# Minibinder mutants against a DPANN bis(5'-nucleosyl)-tetraphosphatase

A loop phenylalanine was the most distinctive residue of the site on the target, the asymmetrical bis(5'-nucleosyl)-tetraphosphatase of the DPANN group (possibly a single domain of it). The site also spanned several strands and loops bearing aromatic and charged side chains. None of these binders was made or assayed; all structures and binding effects were computed.

Target sequence: MIHEKSCGIVVYRAAGEQRLYLLLHYEEGHWDFTKGHVEKNESESQTALREAQEETGLEDLELRSNFHEHLEYKYVRNNQKCHKDVFFFIGKTKTENIQLSDEHIGYLWLPYAKARERLTFENAKEILDKADQFLSNKRK

Starting design, a 63-residue minibinder and the first lead: QKEKITAEELIEILKKIKNPNRRHYILYEAYKEGRITKEEVEEVQKKFFGEIYEFEDLFNFPR

Here is the predicted structure of the unmutated complex.
């Protein structure tokens, strides 16, 4: 069994009283958050920030403390089962304009309900739910 | 509703796609849109993707 680890960020920005989440449209066809594999000698937050910059061009992300969520699943690649762990942070940006990498064909800034509907996979929707609940509870 | 598609027709489409993750997404989308049945997904998995695949792997993205 091959083991893989990725780190990502649920990116949001304030638009007046609304909170908008960044979703990326991958060239494969699905909508997901920014994430990527941990590289040698990287912490999880270093990975998450590097992948976000590479995929979105964002250089002003501020990671929120006390949000660190984990998902895991198995999938098949090259006729082998792979075990994958993905760790998510939340990051705030003041930047609206996104500079996409070659992996992406588009992006959207969406409020929670629309973002949840747009996300392709159930496990990503679950991460969004936790992120939105976290951000709503930190109103103070 | 989207028009139904057979496992054989879908396999011919997938043969034209080079990216393995795009192949996965196309199969997933066809099922979610109701164009193929669970049985037809399993047929595509066995004949095109490989015998190690199980139906539940459809819902786990290989990225």
């Amino acid at each position: 069994m091959i083991h893989e680890k990725s780190c990502g960020i649920v990116v949001y920005r304030a638009a007046g009283e609304q909170r908008l989440y960044l979703l990326l449209h991958y060239e494969e066809g699905h909508w997901d958050f920014t994430k990527g594999h941990v590289e040698k000698n990287e912490s999880e937050s270093q990975t998450a920030l590097r992948e976000a910059q590479e995929e979105t061009g964002l250089e002003d992300l501020e990671l929120r403390s006390n949000f660190h969520e984990h998902l895991e699943y198995k999938y098949v690649r090259n006729n082998q089962k792979c075990h994958k762990d993905v760790f998510f942070f939340i990051g705030k940006t003041k930047t609206e304009n996104i500079q996409l990498s070659d992996e992406h064909i588009g992006y959207l800034w969406l409020p929670y309900a629309k973002a949840r509907e747009r996300l392709t996979f159930e496990n990503a929707k679950e991460i969004l739910d936790k992120a939105d609940q976290f951000l709503s509870n930190k109103r103070k | 509703q989207k028009e139904k598609i057979t496992a054989e027709e879908l396999i011919e489409i997938l043969k034209k796609i080079k990216n393995p993750n795009r192949r996965h997404y196309i199969l997933y989308e066809a099922y979610k849109e109701g164009r193929i049945t669970k049985e037809e997904v399993e047929e595509v998995q066995k004949k095109f993707f490989g015998e190690i695949y199980e139906f539940e792997d459809l819902f786990n993205f290989p990225r």

## Y28W + F61T

Y28W + F61T was predicted to be a large loss for binding. Binder Y28, in helix 2, had hydrogen-bonded to the backbone of target T120 and lain against F121, while the binder's loop residue F61 had met target H30 and F121. The mutant could not be placed reliably; altering both partners of F121 in this way may have spoiled the fit.

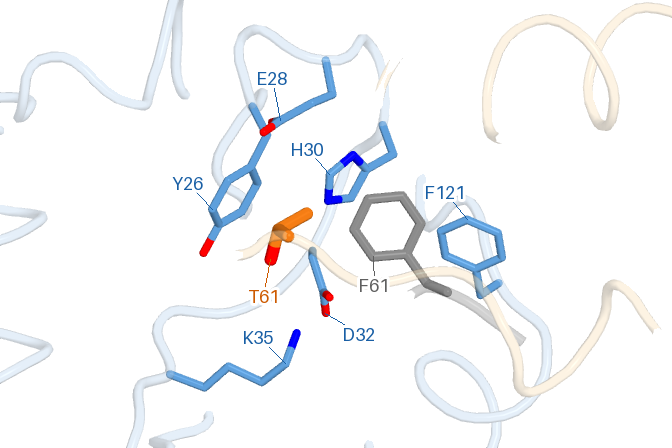
F61T overlaid on the earlier pose near target H30 and F121, with the old side chain gray, the new one orange and target residues blue. Here and below, any dashes link polar atoms that lie close in one sampled model; the description keeps to bonds found in a majority of the models.

## R22E + E54L

R22E + E54L was expected to render the binder far less potent than the current lead. Binder R22, in helix 2, had hydrogen-bonded to the backbone of target E27 and rested against E28, while loop residue E54 had only grazed target K81. No dependable pose emerged, possibly because a glutamate was repelled by that acidic target loop.

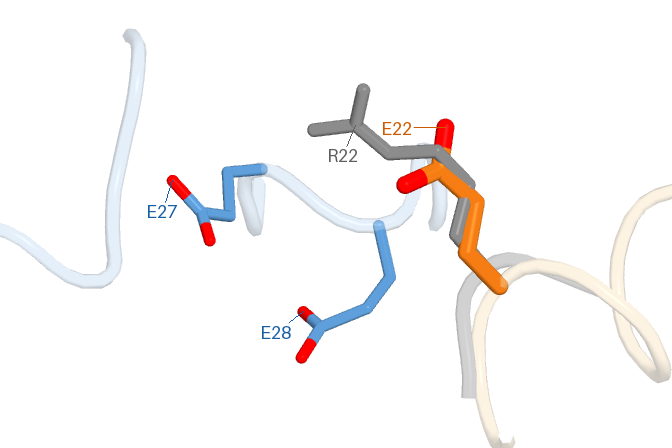
R22E overlaid on the earlier pose beside target E27 and E28.

## Y28L + I52M

When assessed, Y28L + I52M underperformed the current lead in predicted binding. Leucine lacked the hydroxyl with which binder Y28 could bond to target T120. Methionine replaced a branched loop residue that had nestled among target V76, N79, Q80 and K81. The binding mode became uncertain, and neither mutation could be blamed alone.

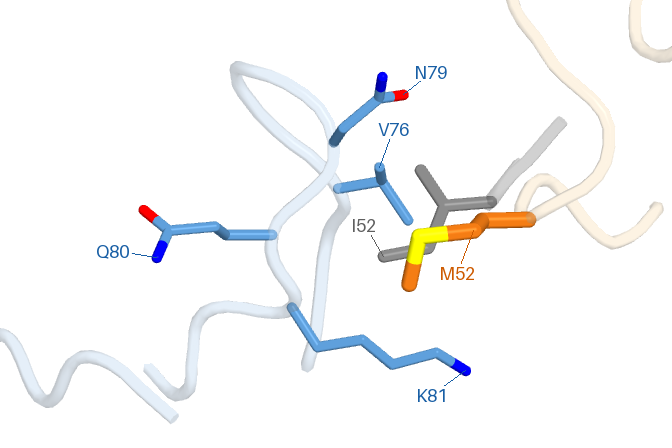
I52M with target V76, N79, Q80 and K81.

## I52E + R63H

The I52E + R63H mutant, built from the current lead, was predicted to be the weaker binder. The binder's terminal R63 had touched target Y26 and formed a salt bridge with E103, although it lay near the like-charged K35. The new pose was unresolved. Histidine probably could not keep that bridge, and glutamate at binder position 52 brought charge next to the nonpolar target V76.

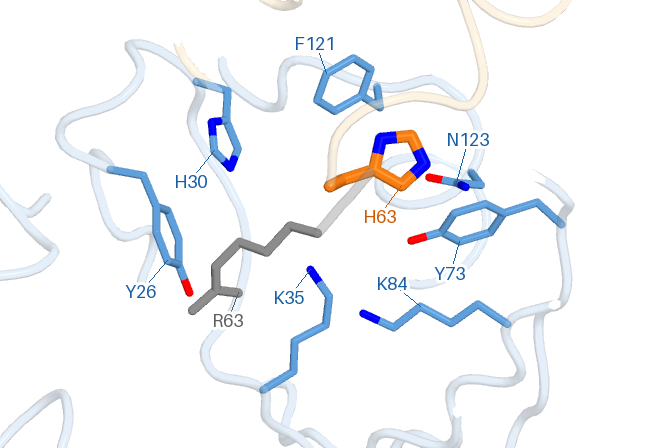
R63H overlaid on the earlier pose among target Y26, H30, K35, Y73 and K84.

## Y28L + F61P

Against the current lead, Y28L + F61P won on predicted affinity and was carried forward. Binder L28 gave up the bond to target T120 but still touched F121. Binder P61 lay against target Y73 and F121, without the former H30 contact or backbone bond to Y73. Binder R63 gained a salt bridge to target E28, while binder Y53 lost its bond to the V76 backbone. Proline restricts the backbone and may have steadied the tail, though its effect was not isolated.

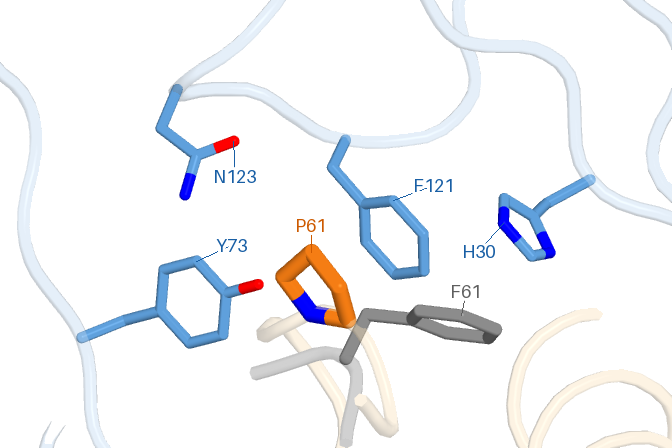
F61P with target H30, Y73, F121 and N123.

## L28T + L58F

In the model, L28T + L58F was a large loss for binding. Binder L28 had leaned on target F121, which L58 in helix 4 had only brushed. No trustworthy complex was obtained. Threonine probably offered the ring too little nonpolar surface, or the larger phenylalanine crowded it.

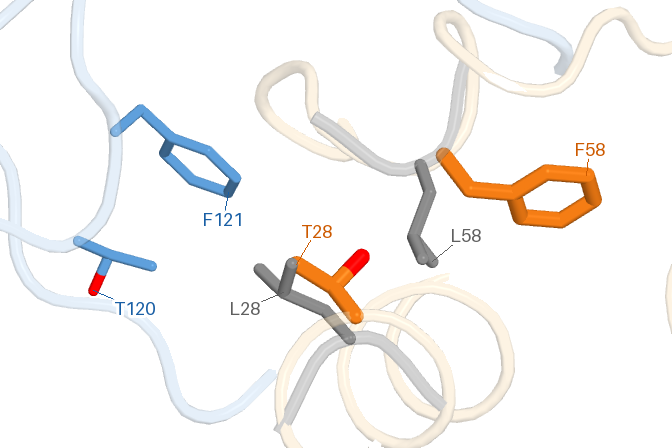
L28T and L58F near target T120 and F121.

## N21Q + E54F

N21Q + E54F was predicted to leave the binder much less potent than the current lead. Binder N21, in helix 2, had contacted target E28, and binder E54 by now formed a salt bridge with target K81. The mutant had no well-defined pose. Phenylalanine could not pair with lysine's charge, a plausible cost, though the longer glutamine may also have contributed.

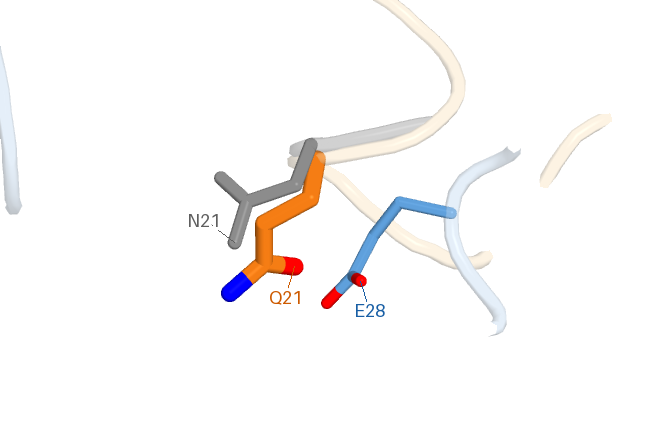
N21Q overlaid on the earlier pose beside target E28.

## I52Y + L58I + F59I

I52Y + L58I + F59I fell far short of the current lead in computed binding. Binder I52 had fitted against target V76 and N79 to K81, whereas L58 and F59 had been at the fringe of target F121. Placement was again unreliable. Tyrosine may have been too bulky, or the β-branched isoleucines may have unsettled the binder's helix 4.

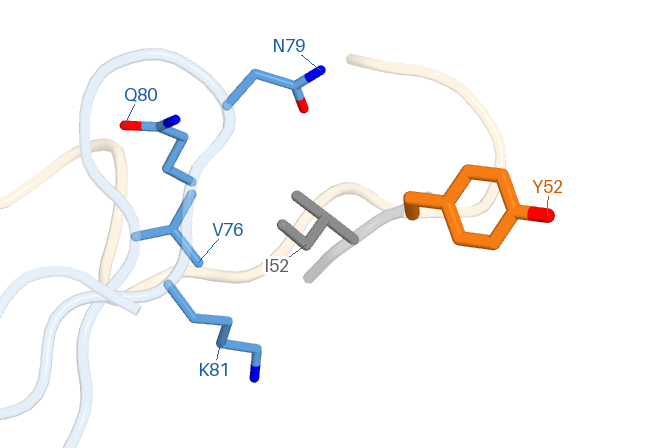
I52Y overlaid on the earlier pose among target V76, N79, Q80 and K81.

## Y53A + R63E

The Y53A + R63E mutant was modelled as the stronger binder and became the current lead. Binder A53 still touched target V76, suggesting that the ring was dispensable. Binder E63 lost arginine's contacts with target Y26 and E28 but made backbone hydrogen bonds with Y73 and K84. Binder P20 and N21 also reached target R77, and binder F49 bonded backbone to backbone with target N79. A negative terminal side chain may have suited the site's lysines.

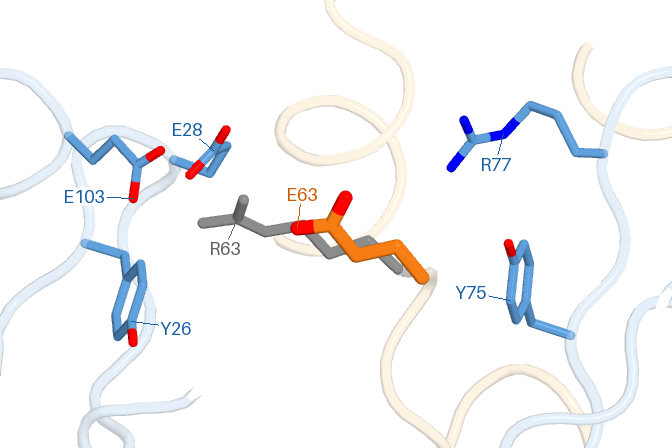
R63E with target Y26, E28, Y75, R77 and E103.

## A53I + N60V

Against the current lead, A53I + N60V lost on predicted affinity. Despite its size, binder I53 did not keep alanine's contact with target V76. Binder V60 stayed against target Y73 but lacked asparagine's hydrogen bond to the K74 backbone. Binder Y25 also shifted from target G29 toward E28, H30 and F121, which evidently did not compensate.

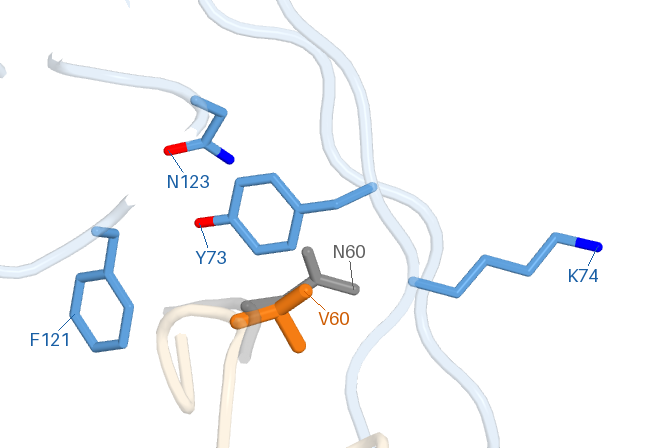
N60V with target Y73, K74, F121 and N123.

## V41A + I52E + E63H

V41A + I52E + E63H was computed to be a major loss for binding. Binder position 41, in helix 3, had no stable target contact before or after. Binder E52 only skimmed target V76, N79 and K81, where isoleucine had sat closely. Binder H63 kept the backbone bonds and added a contact with target H30. Poorer packing at position 52 and the missing charge at 63 were both plausible causes.

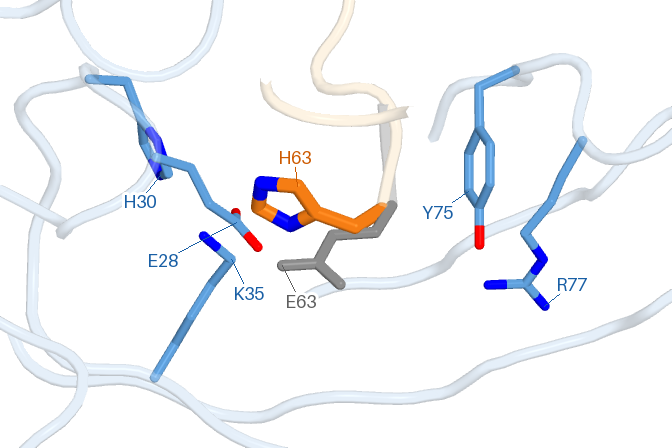
E63H with target E28, H30, K35, Y75 and R77.

## N19Q + E51D + F59A

N19Q + E51D + F59A was expected to make the binder far less potent than the current lead. The binder's loop residues N19 and E51 had hydrogen-bonded to target E28 and N79, respectively, the latter through a backbone bond. No credible pose was found. The polar mutations altered side-chain reach, and alanine may have removed support within the binder, since F59 had scarcely met the target.

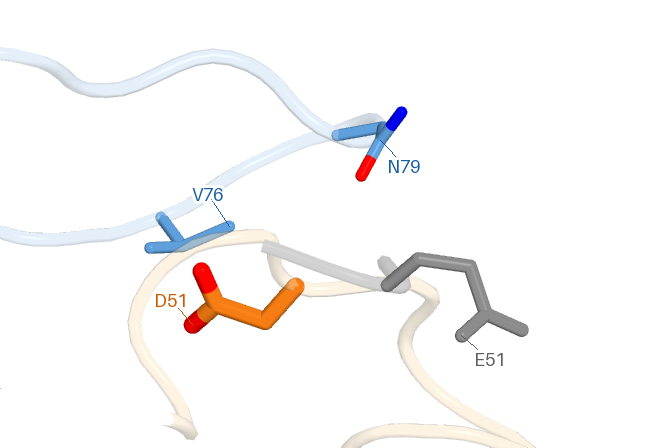
E51D overlaid on the earlier pose near target V76 and N79.

## F49I + F59I + N60T

When modelled, F49I + F59I + N60T greatly underperformed the current lead. Binder F49, in helix 3, had made backbone bonds with target N78 and N79, and binder N60 had bonded to the target K74 backbone. The mutant's position could not be established. The shorter threonine may have missed that bond, and losing both rings may have loosened the binder's fold.

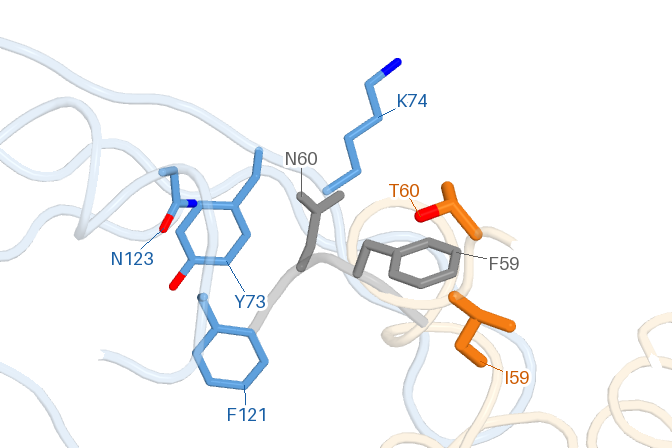
N60T and F59I overlaid on the earlier pose near target Y73, K74, F121 and N123.

## N21G + Q45Y + I52M

Built from the current lead, N21G + Q45Y + I52M was predicted to be the stronger binder and was carried forward. Binder G21 lost the hydrogen bond to target R77, Y45 in helix 3 came lightly against target V76, and M52 kept close contact only with target K81. Binder F49 and D57 now met target V76, and binder P62 met target H30, so the gain may have come from a resettled interface. I52M had earlier accompanied a loss, suggesting that its effect depended on context.

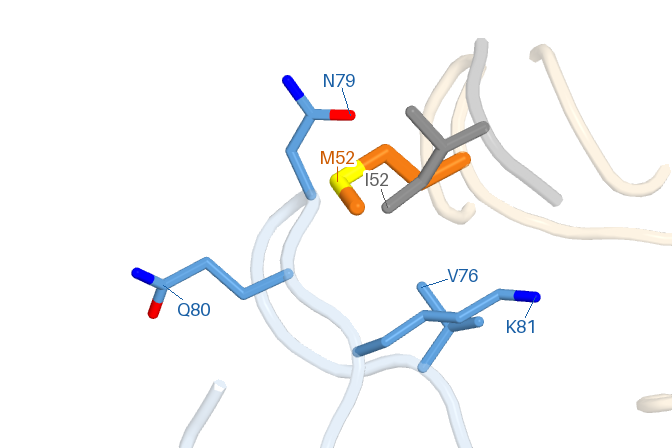
I52M with target V76, N79, Q80 and K81.

## E51N + E54K + P62R

Against the current lead, E51N + E54K + P62R lost heavily on predicted affinity. Binder E51 had shared a backbone bond with target N79, E54 had paired with target K81, and P62 had lain against target H30 and F121. No pose was assigned with confidence. Lysine facing lysine was probably repulsive, and arginine was an unlikely substitute for a compact ring at that aromatic patch.

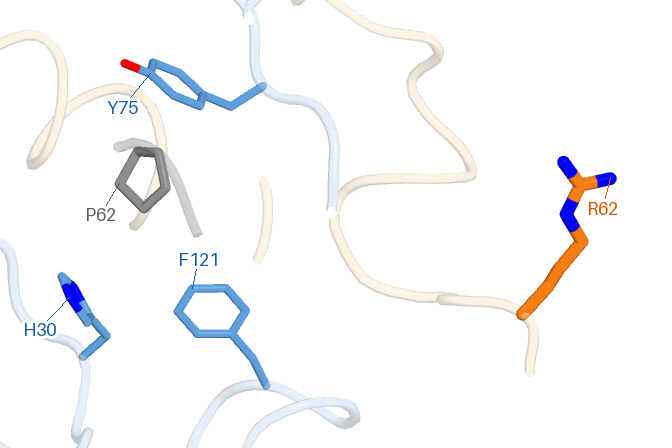
P62R overlaid on the earlier pose near target H30, Y75 and F121.

## F59L + E63H

F59L + E63H was predicted to be a large loss for binding. Binder L59, like phenylalanine, only brushed target F121. Binder H63 gained contacts with target Y26 and H30 but lost the backbone bond with K84. Farther off, binder F49 and A53 left target V76, and binder M52 left target K81. The local contacts did not explain this distant loosening.

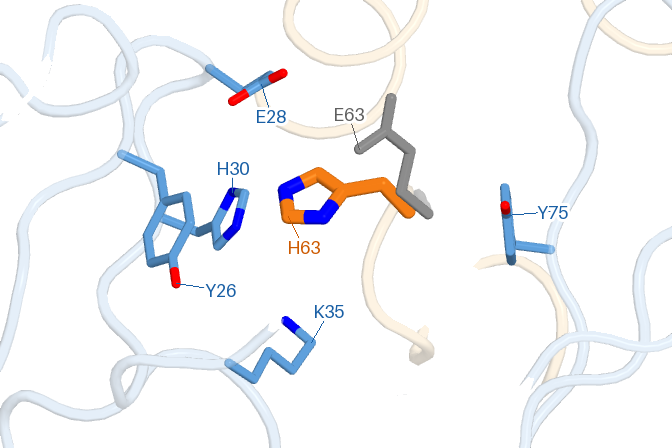
E63H with target Y26, E28, H30, K35 and Y75.

## Final design

The best design carried N21G + Y28L + Q45Y + I52M + Y53A + F61P + R63E. Its predicted binding was far better than that of the start, and its interface was modelled with confidence.

Final sequence: QKEKITAEELIEILKKIKNPGRRHYILLEAYKEGRITKEEVEEVYKKFFGEMAEFEDLFNPPE

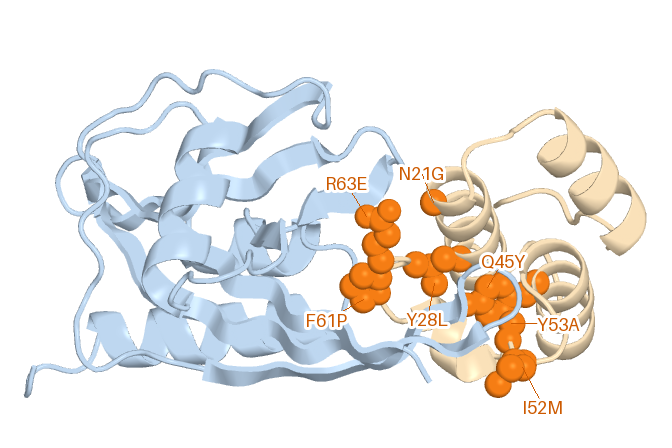
The final complex, with the target pale blue, the binder pale orange and side chains differing from the start as orange spheres.

## What the target wanted from a binder

Because mutations always came in groups, these preferences were inferred. Around target F121, H30 and Y73, the predictions favored nonpolar side chains: leucine at binder position 28 and prolines at 61 and 62. Binder Y25 and N60 supplied hydrogen bonds to the target backbone at G29 and K74, R22 met the acidic loop at target E28, and glutamate was favored at binder position 63.

Around target V76, the predictions favored binder F49 and a small residue at 53. Target K81 was served by methionine or isoleucine at binder position 52 and by the acidic E54 and D57.

The predictions disfavored mutants with glutamate at binder position 22 or 52, histidine at 63, a β-branched residue at 60, or no acid at 54. Every mutant that replaced binder F59 also fared much worse, which argued for keeping it despite its marginal contact with the target.